# Substitutions in a minibinder against a Euzebya arsenic resistance protein

The binder covers a largely helical surface of the arsenical resistance operon repressor / arsenate reductase from Euzebya, where nonpolar side chains lie among polar and charged ones, bordered by loops. The structures and binding effects described here, however plausible, are computed predictions and not measurements.

Target sequence: MNQPELAPMDDALHDRSTVFAALGEPVRLAIVESLLLSDLTPQDIVTAMDIRSNLLAHHLNVLQAAGLLERIRSTGDGRRRYLRLRSDTPRPIVHVPPLHARNVLFVCADHGVRSMIAERLWATISDIPASSAGRAANRTLSPMARRVATETNLGALDRPPTAWQDLRTPPDLLVTLSDVVRETADLPTGPNTTLLHWSTPEPADEQRQTHTDMIQQLAARMHVLVTALGSTNGARERVSA

Starting binder sequence: MSFDERLERRFLRRVDDYRRENPDASPKEQGRFVMDAYLRFRELMYLYGPDDGDADDAKERMFEAFLRHL

The predicted pose of the binder on its target:
């Protein structure tokens, strides 16, 4: 008769313990919860939390060392870094902030593969209407992007491209997928628009893995976003924030 | 059978079981279920599976199955 094996004091146990220790501090927990829906720059967090830059840098180092977040270089302004939660690390139960929106707009520079796939993935899981557009009404789809779209039920890629300047009404929720688009000032927002940024690298034309990585990242972000909107029946949407 | 192959098979069974148990689920309800299941099994593969970047097609097959089932 064997007893159950006790948990070994191995690297996996230490990694799990480090995650809990990193989240056991209220400022770090708040940072993680702020990153659940949107990538942010350190300056965004300084502004939102009114925290000194050196103290924030300490907290970000602890979170990064715990494997909870990463810094990614902007493809727009290369001196800028976005903070992003790592999708491959266990996340303890955290509060997903509620969000109200009657529609969603996904944007990138040229109404290309990123914003189109985002719109189509969203449509598979939510009744909240979504659309997509680019800064310009053009679209370039590589042979690999077309193959990935053909192998899936994501058939929205055959629609004509839309420039956001042609949209008549600002969205309730705007999601930027391109760093350069986020960093330029002419986004199609109104006074009640909530802006999220998902720093989503352009997939490399002949590299299937970069396309699948993009779709996996978008799916993970949409799952959290649906949860934040999620109890998306009309009664909940009418309750004030 | 590898750890990842076992998880791939369990993902596919979970989707089949859901559809059998919920024949009246809307396309959106099915999509939410499939996406939630995919993300949970993918997380298990990354957290507990071998770190073998060049050997196992199961992650790719599971991703392709996820997209087909959406």
């Amino acid at each position: 008769m064997n007893q159950p094996e006790l948990a070994p004091m191995d690297d996996a146990l230490h990694d799990r313990s480090t995650v809990f220790a990193a989240l056991g501090e209220p400022v770090r927990l708040a940072i993680v919860e702020s990153l659940l829906l949107s990538d942010l720059t350190p300056q965004d967090i300084v502004t939102a939390m009114d925290i000194r830059s050196n103290l924030l840098a300490h907290h970000l180092n602890v979170l990064q060392a715990a494997g909870l977040l990463e810094r990614i270089r902007s493809t727009g302004d290369g001196r800028r870094r976005y903070l992003r939660l790592r999708s491959d690390t266990p996340r303890p139960i955290v509060h997903v902030p509620p969000l109200h929106a009657r529609n969603v707009l996904f944007v990138c520079a040229d109404h290309g593969v990123r914003s189109m796939i985002a719109e189509r993935l969203w449509a598979t899981i939510s009744d909240i209407p979504a659309s997509s557009a680019g800064r310009a009404a053009n679209r370039t789809l590589s042979p690999m992007a077309r193959r990935v779209a053909t192998e899936t039920n994501l058939g929205a890629l055959d629609r004509p491209p839309t420039a956001w300047q042609d949209l008549r009404t600002p969205p309730d929720l705007l999601v930027t997928l391109s760093d350069v688009v986020r960093e330029t000032a002419d986004l199609p927002t109104g006074p009640n628009t909530t802006l999220l940024h998902w720093s989503t690298p352009e997939p490399a034309d002949e590299q299937r893995q970069t396309h699948t990585d993009m779709i996996q990242q978008l799916a993970a972000r949409m799952h959290v976003l649906v949860t934040a909107l999620g109890s998306t029946n009309g009664a909940r949407e009418r309750v004030s924030a | 059978m590898s750890f990842d192959e076992r998880l791939e098979r369990r993902f596919l069974r979970r989707v089949d079981d859901y559809r059998r148990e919920n024949p009246d689920a809307s396309p959106k309800e099915q999509g939410r279920f499939v996406m939630d299941a995919y993300l949970r099994f993918r997380e298990l593969m990354y957290l507990y599976g071998p770190d073998d970047g060049d050997a196992d097609d199961a992650k790719e097959r599971m991703f392709e199955a996820f997209l087909r089932h959406l």

Each step alters the reference, meaning the best design so far. Residues numbered up to 70 are the binder's; all higher numbers are the target's.

## Step 1: Lys28 to Glu, Phe66 to His

What is the verdict on this pair?

Prediction: Highly detrimental. In the reference, Lys28 on helix 2 hydrogen-bonds to the backbone of target Ala123 and lies against Asp127, while Phe66 on helix 3 touches Ala219. The variant has no reliable bound structure. Glutamate cannot donate that bond and may repel Asp127, though the more polar histidine could also contribute.

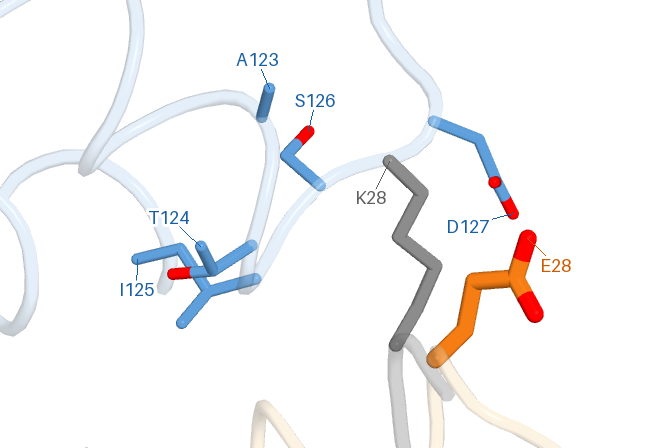
Lys28 to Glu, overlaid on the reference pose near Ala123 and Asp127, with the old side chain gray, the new orange and target residues blue. In every panel, a dashed line is a polar contact in that particular model; the description keeps to bonds found in a majority of the models.

## Step 2: Glu60 to Leu, Glu64 to Ile, Leu70 to Val

Would this variant bind any differently from the reference?

Prediction: Yes, far more weakly. On helix 3, Glu60 originally grazes the target and Glu64 forms a salt bridge with Arg208; the terminal Leu70 rests on Thr124. No dependable pose emerges afterward. Removing both acids near Arg208 may be costly, as may shortening residue 70.

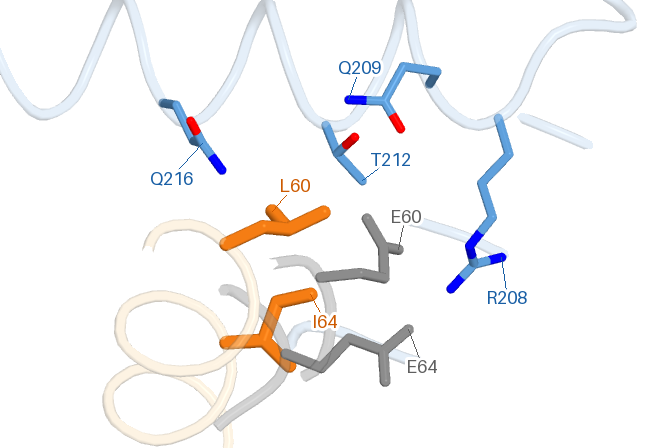
Glu60 to Leu and Glu64 to Ile, with target Arg208, Gln209 and Thr212.

## Step 3: Lys28 to Tyr, Leu39 to Gln

Do these helix 2 substitutions weaken the interaction?

Prediction: Yes, they weaken it. Tyr28 still lies against target Ile125 through Asp127 but lacks lysine's hydrogen bond to Ala123. Gln39 keeps leucine's contacts with Ala220 and His223, now with a polar side chain. Either difference could explain the decline.

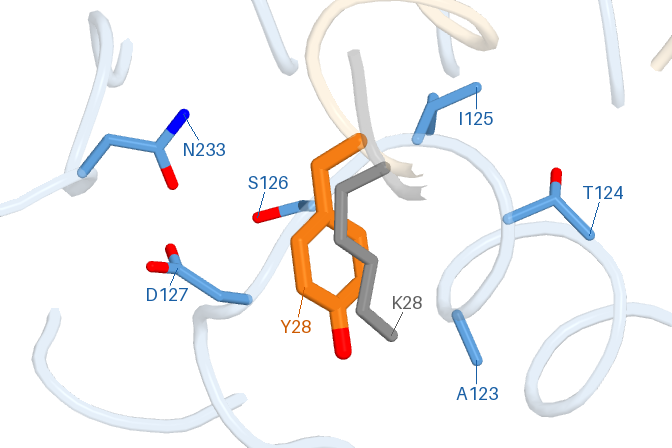
Lys28 to Tyr, with target Ala123 through Asp127.

## Step 4: Glu43 to Leu, Leu47 to Lys, Phe63 to Val

True or false: relative to the reference, these substitutions favor binding.

Prediction: True, by a wide margin. On helix 2, Leu43 settles against target Asp88 and Thr89, where glutamate only brushes Pro90 and Arg91, and Lys47 gives up leucine's contact with Pro90. On helix 3, Val63 keeps Thr212 and Ile215 but leaves Gln216, while Asp56 and Glu60 engage Gln209. Removing an acid near Asp88 may help, and the smaller valine may let helix 3 seat better, but neither effect is isolated. All three substitutions carry forward.

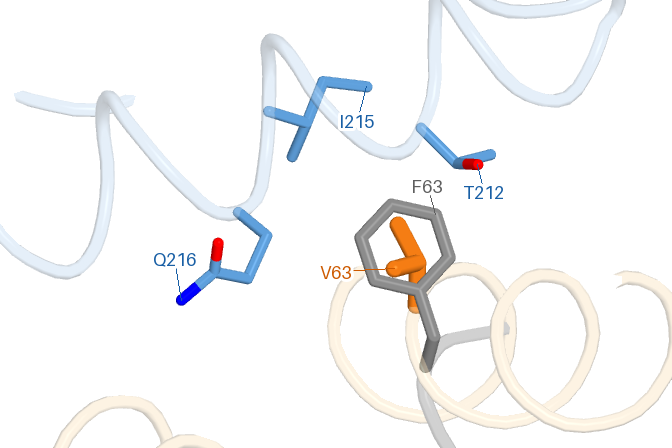
Phe63 to Val, with target Thr212, Ile215 and Gln216.

## Step 5: Gly31 to Val, Leu39 to Tyr, Tyr46 to Arg

What is the verdict on these helix 2 changes?

Prediction: Strongly detrimental. Val31 presses on target Thr124 and Ile125, which glycine scarcely reaches. Tyr39 abandons leucine's site at Ala219, Ala220 and His223 to hydrogen-bond with the Thr89 backbone. Arg46 adds a salt bridge to tyrosine's Asp88 contact but approaches the positive Arg86. The binder shifts and Lys28 loses its Ala123 bond, suggesting that the added bulk fits poorly.

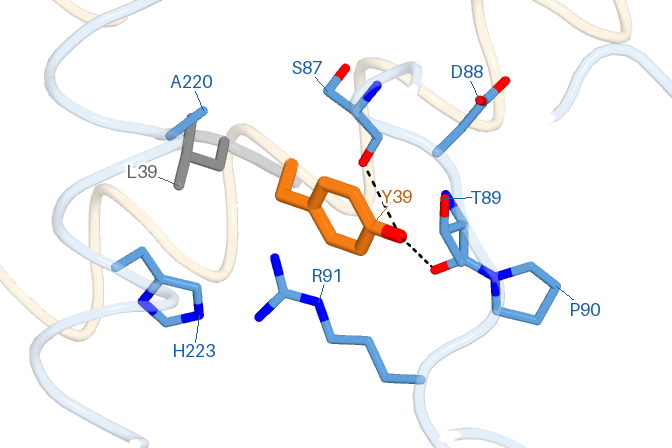
Leu39 to Tyr, with target Thr89, Ala220 and His223.

## Step 6: Leu43 to His, Leu67 to Ile

Would replacing these leucines change binding?

Prediction: Yes, it becomes weaker. His43 loses the packing against target Asp88 and Thr89. On helix 3, Ile67 retains Thr152 and Ile215 but trades Leu154 for Thr212. Isoleucine branches closer to the backbone and may fill this site less well, although its effect cannot be separated from histidine's.

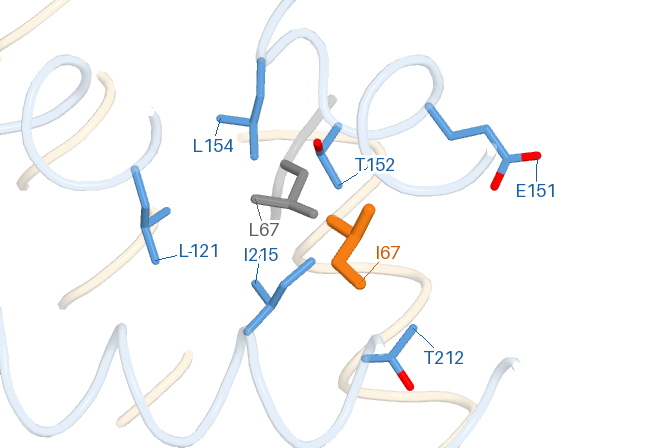
Leu67 to Ile, with target Thr152, Leu154, Thr212 and Ile215.

## Step 7: Arg32 to Lys, Asp56 to Ala, Glu64 to Gln

Does this combination weaken the interaction?

Prediction: Yes, it does. On helix 2, Lys32 keeps arginine's packing but not its hydrogen bond to the target's Ile125 backbone. On helix 3, Ala56 still meets Gln209, while Gln64 loses the Arg208 salt bridge. Glu60 takes over that bridge but leaves Gln209, and Val63 slips off Ile215. These losses plausibly add up.

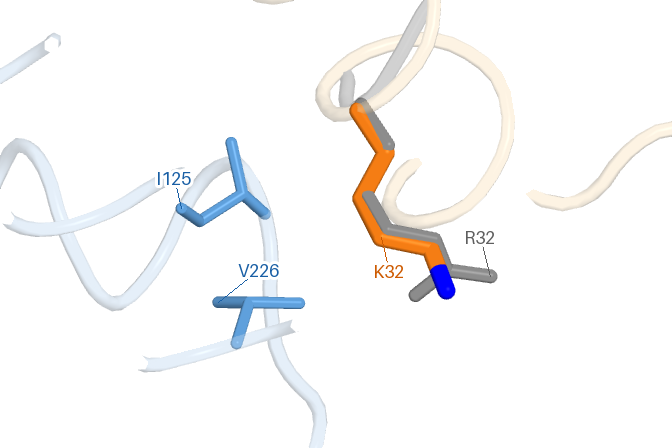
Arg32 to Lys, with target Ile125 and Val226.

## Step 8: Asp56 to Arg, Leu67 to Glu, Leu70 to Trp

True or false: this set favors binding.

Prediction: False; it heavily disfavors binding. In the reference, Asp56 touches target Gln209, Leu70 touches Thr124, and Leu67 nestles among Thr152, Leu154 and Ile215. The variant cannot be placed with confidence. Putting a charge in that largely nonpolar site is a likely cause, and the two larger side chains may add crowding.

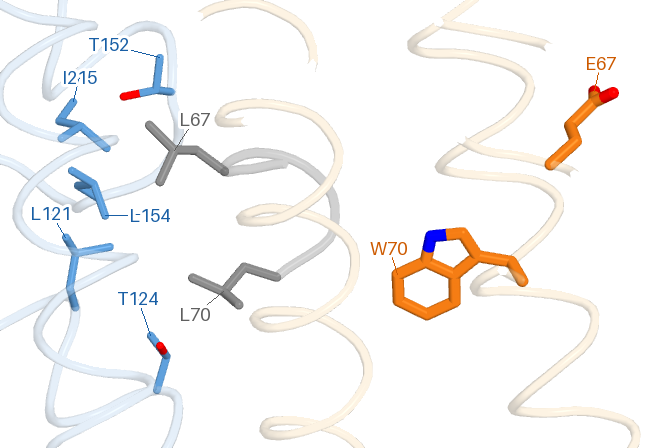
Leu67 to Glu and Leu70 to Trp, overlaid on the reference pose near target Thr124, Leu154 and Ile215.

## Step 9: Pro27 to Val, Arg32 to Glu, Leu67 to Met

What is the verdict on this trio?

Prediction: Severely detrimental. Pro27 on helix 2 only skims target Thr124, whereas Arg32 bonds to the Ile125 backbone and Leu67 fills the site beside Leu154. Charge reversal at position 32 is a reasonable suspect, but the variant yields no trustworthy pose to confirm it.

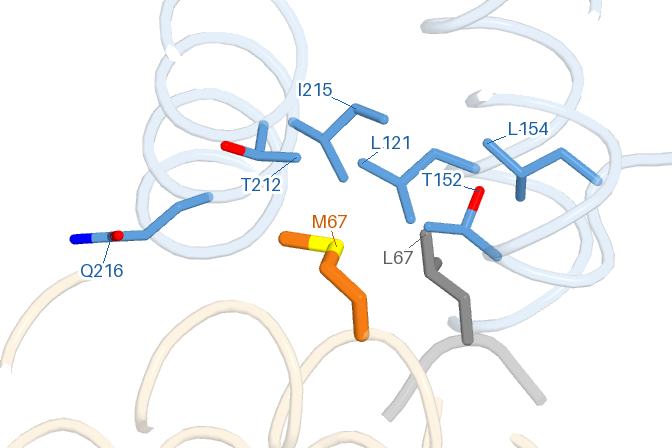
Leu67 to Met, with target Thr152, Leu154 and Ile215.

## Step 10: Asp16 to Glu, Arg40 to Tyr, Glu64 to Met

Would this variant hold the target any differently?

Prediction: Yes, more strongly. Positions 16 (helix 1) and 40 (helix 2) make no lasting target contact before or after. Met64 exchanges the Arg208 salt bridge for packing on Thr152 and Thr212, and removes a negative charge near Glu151. Glu60 now pairs with Arg208, and Lys28 adds a bond to the Ser126 backbone, though Arg32 releases Ile125. Glutamine also removes the charge in step 7 but hardly makes contact, so methionine's packing may matter. All three substitutions join the reference.

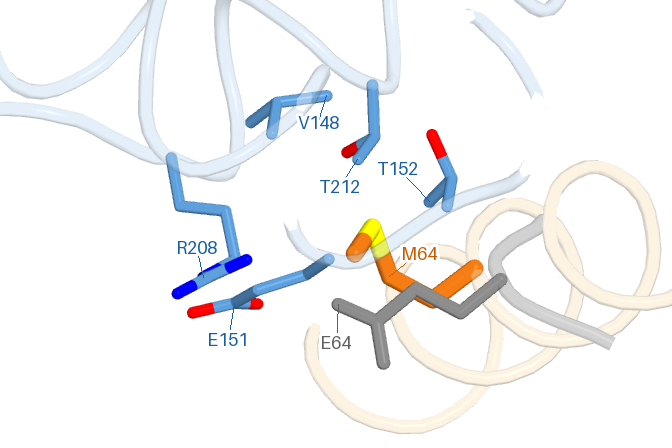
Glu64 to Met, with target Glu151, Thr152, Arg208 and Thr212.

## Step 11: Lys28 to Leu, Asp36 to Asn, Leu70 to His

Do these substitutions loosen the interaction?

Prediction: Yes, greatly. In the reference, Lys28 bonds to the target backbone at Ala123 and Ser126, Asp36 on helix 2 bonds to His223, and Leu70 covers Thr124. No convincing complex results. Leucine cannot supply lysine's hydrogen bonds, which may account for part of the loss.

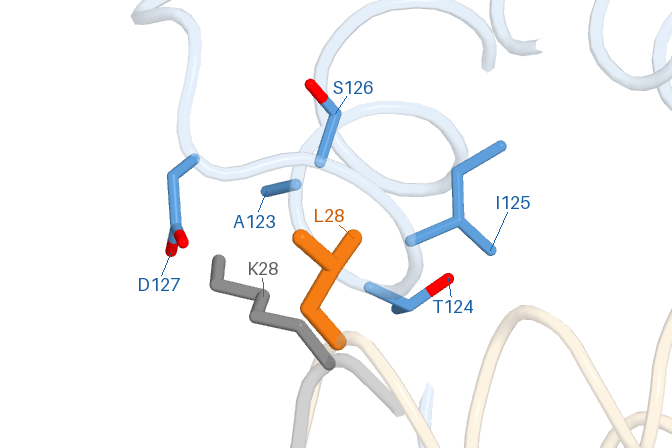
Lys28 to Leu, overlaid on the reference pose near target Ala123 and Ser126.

## Step 12: Asp36 to Met, Phe66 to Glu, Leu67 to Phe

True or false: these changes improve binding over the reference.

Prediction: False; binding suffers badly. Methionine is ill-suited to replace Asp36's hydrogen bond to target His223. Glutamate brings charge where Phe66 meets the nonpolar Leu121 and Ala219, and phenylalanine may overfill Leu67's site. These remain inferences, since the variant's placement is uncertain.

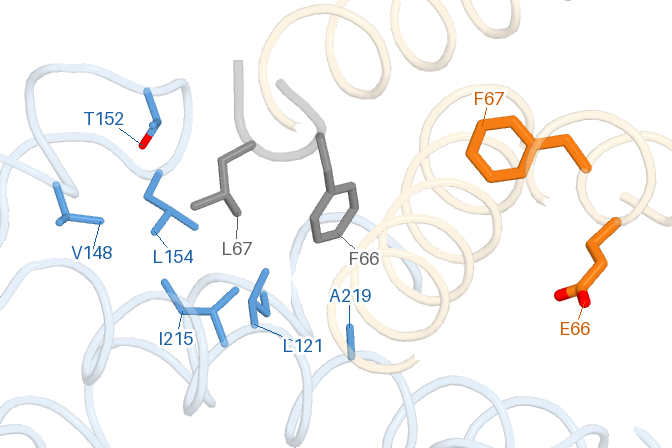
Leu67 to Phe and Phe66 to Glu, overlaid on the reference pose near target Leu121, Leu154 and Ala219.

## Step 13: Lys28 to Glu, Asp36 to Arg, Asp56 to Gly

What is the verdict on altering these charges?

Prediction: Very detrimental. The original residues engage the target's Ala123 and Ser126 backbone, His223 and Gln209, respectively, and the variant finds no reliable pose. The charge reversals probably disrupt hydrogen bonding, while glycine may destabilize helix 3.

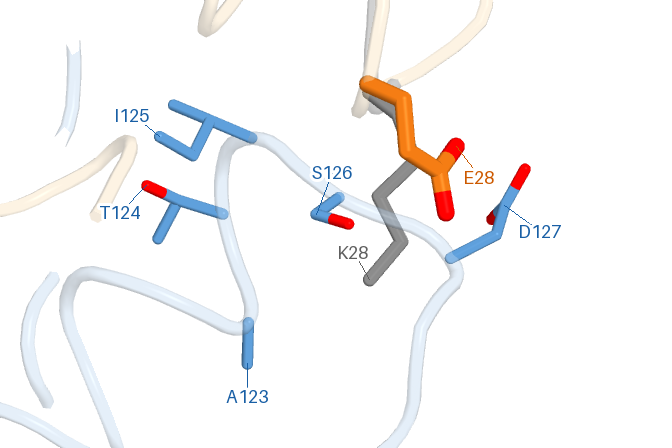
Lys28 to Glu, overlaid on the reference pose near target Ala123 through Asp127.

## Step 14: Asp4 to Tyr, Tyr46 to Asp

Would this pair make any difference to binding?

Prediction: Yes, it becomes stronger. Position 4 on helix 1 has no steady target contact in either form. Asp46 drops tyrosine's contact with Asp88, and Leu43 leaves Asp88 and Thr89, while Tyr38 gains a hydrogen bond to Gln216. That bond may help, but the contacts do not clearly explain the gain. Both substitutions are kept.

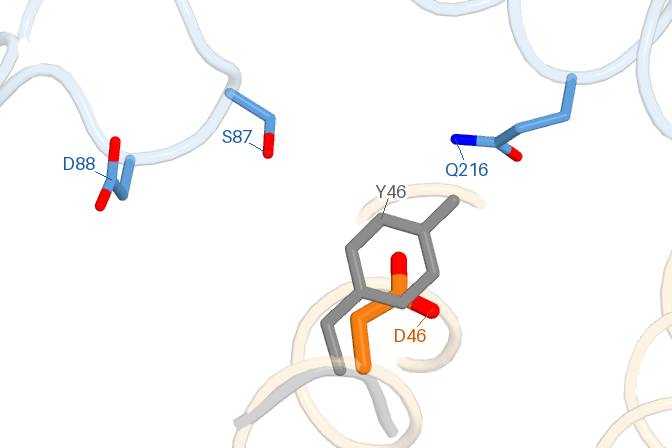
Tyr46 to Asp, with target Ser87, Asp88 and Gln216.

## Step 15: Arg14 to Met, Asp56 to Ser

Does this pair weaken the interaction?

Prediction: No, it is essentially unaffected. Position 14 on helix 1 makes no persistent contact either way. Ser56 hydrogen-bonds to target Gln209, which aspartate simply rests against, apparently an even trade. The reference stays unchanged.

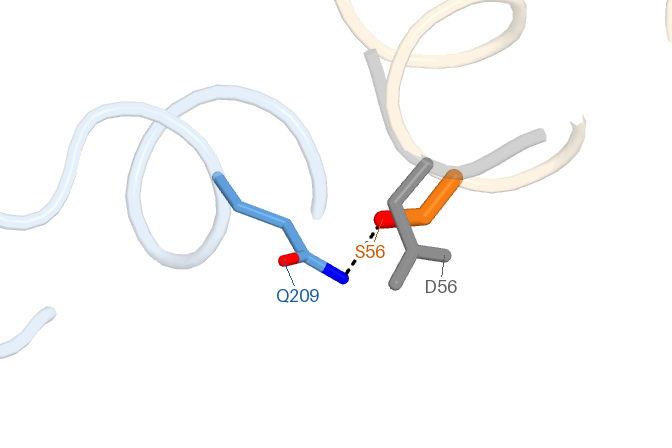
Asp56 to Ser, with target Gln209.

## The resulting design and what the target wants

The best design is that of step 14, which also carries the substitutions of steps 4 and 10. It has a confidently modelled interface and is predicted to bind far better than the start.

Final binder sequence: MSFYERLERRFLRRVEDYRRENPDASPKEQGRFVMDAYLYFRLLMDKYGPDDGDADDAKERMVMAFLRHL

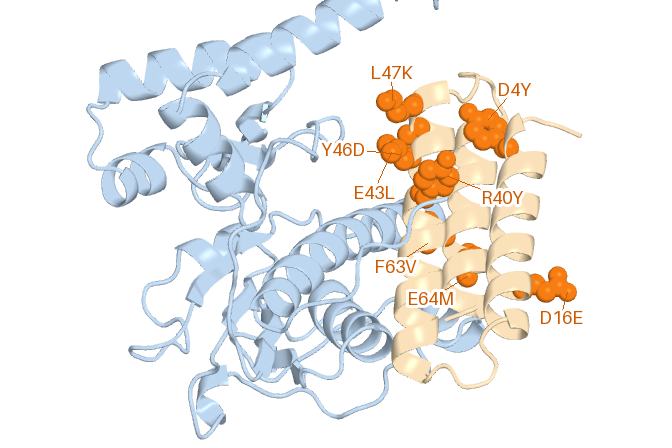
The final complex, with the target pale blue, the binder pale orange and side chains that differ from the start as orange spheres.

On helix 2, the predictions favor Lys28 donating hydrogen bonds to the target backbone, Asp36 bonding to His223 and Tyr38 to Gln216, with nonpolar Met35 and Leu39 around Ala219.

On helix 3, they favor a hydrophobic face of Val63, Met64, Phe66 and Leu67 across target Leu121, Thr152, Leu154, Thr212 and Ile215, followed by Leu70 on Thr124. Complementary charges flank it, Glu60 pairing with Arg208 and Arg68 with Glu151. Position 56 accepts aspartate or serine, and contact around Asp88 appears dispensable.

The predictions argue against replacing Lys28 or Asp36, placing acids at 32, 66 or 67, and adding bulk at 31 and 39. Because every step combines substitutions, each single-position preference remains an inference.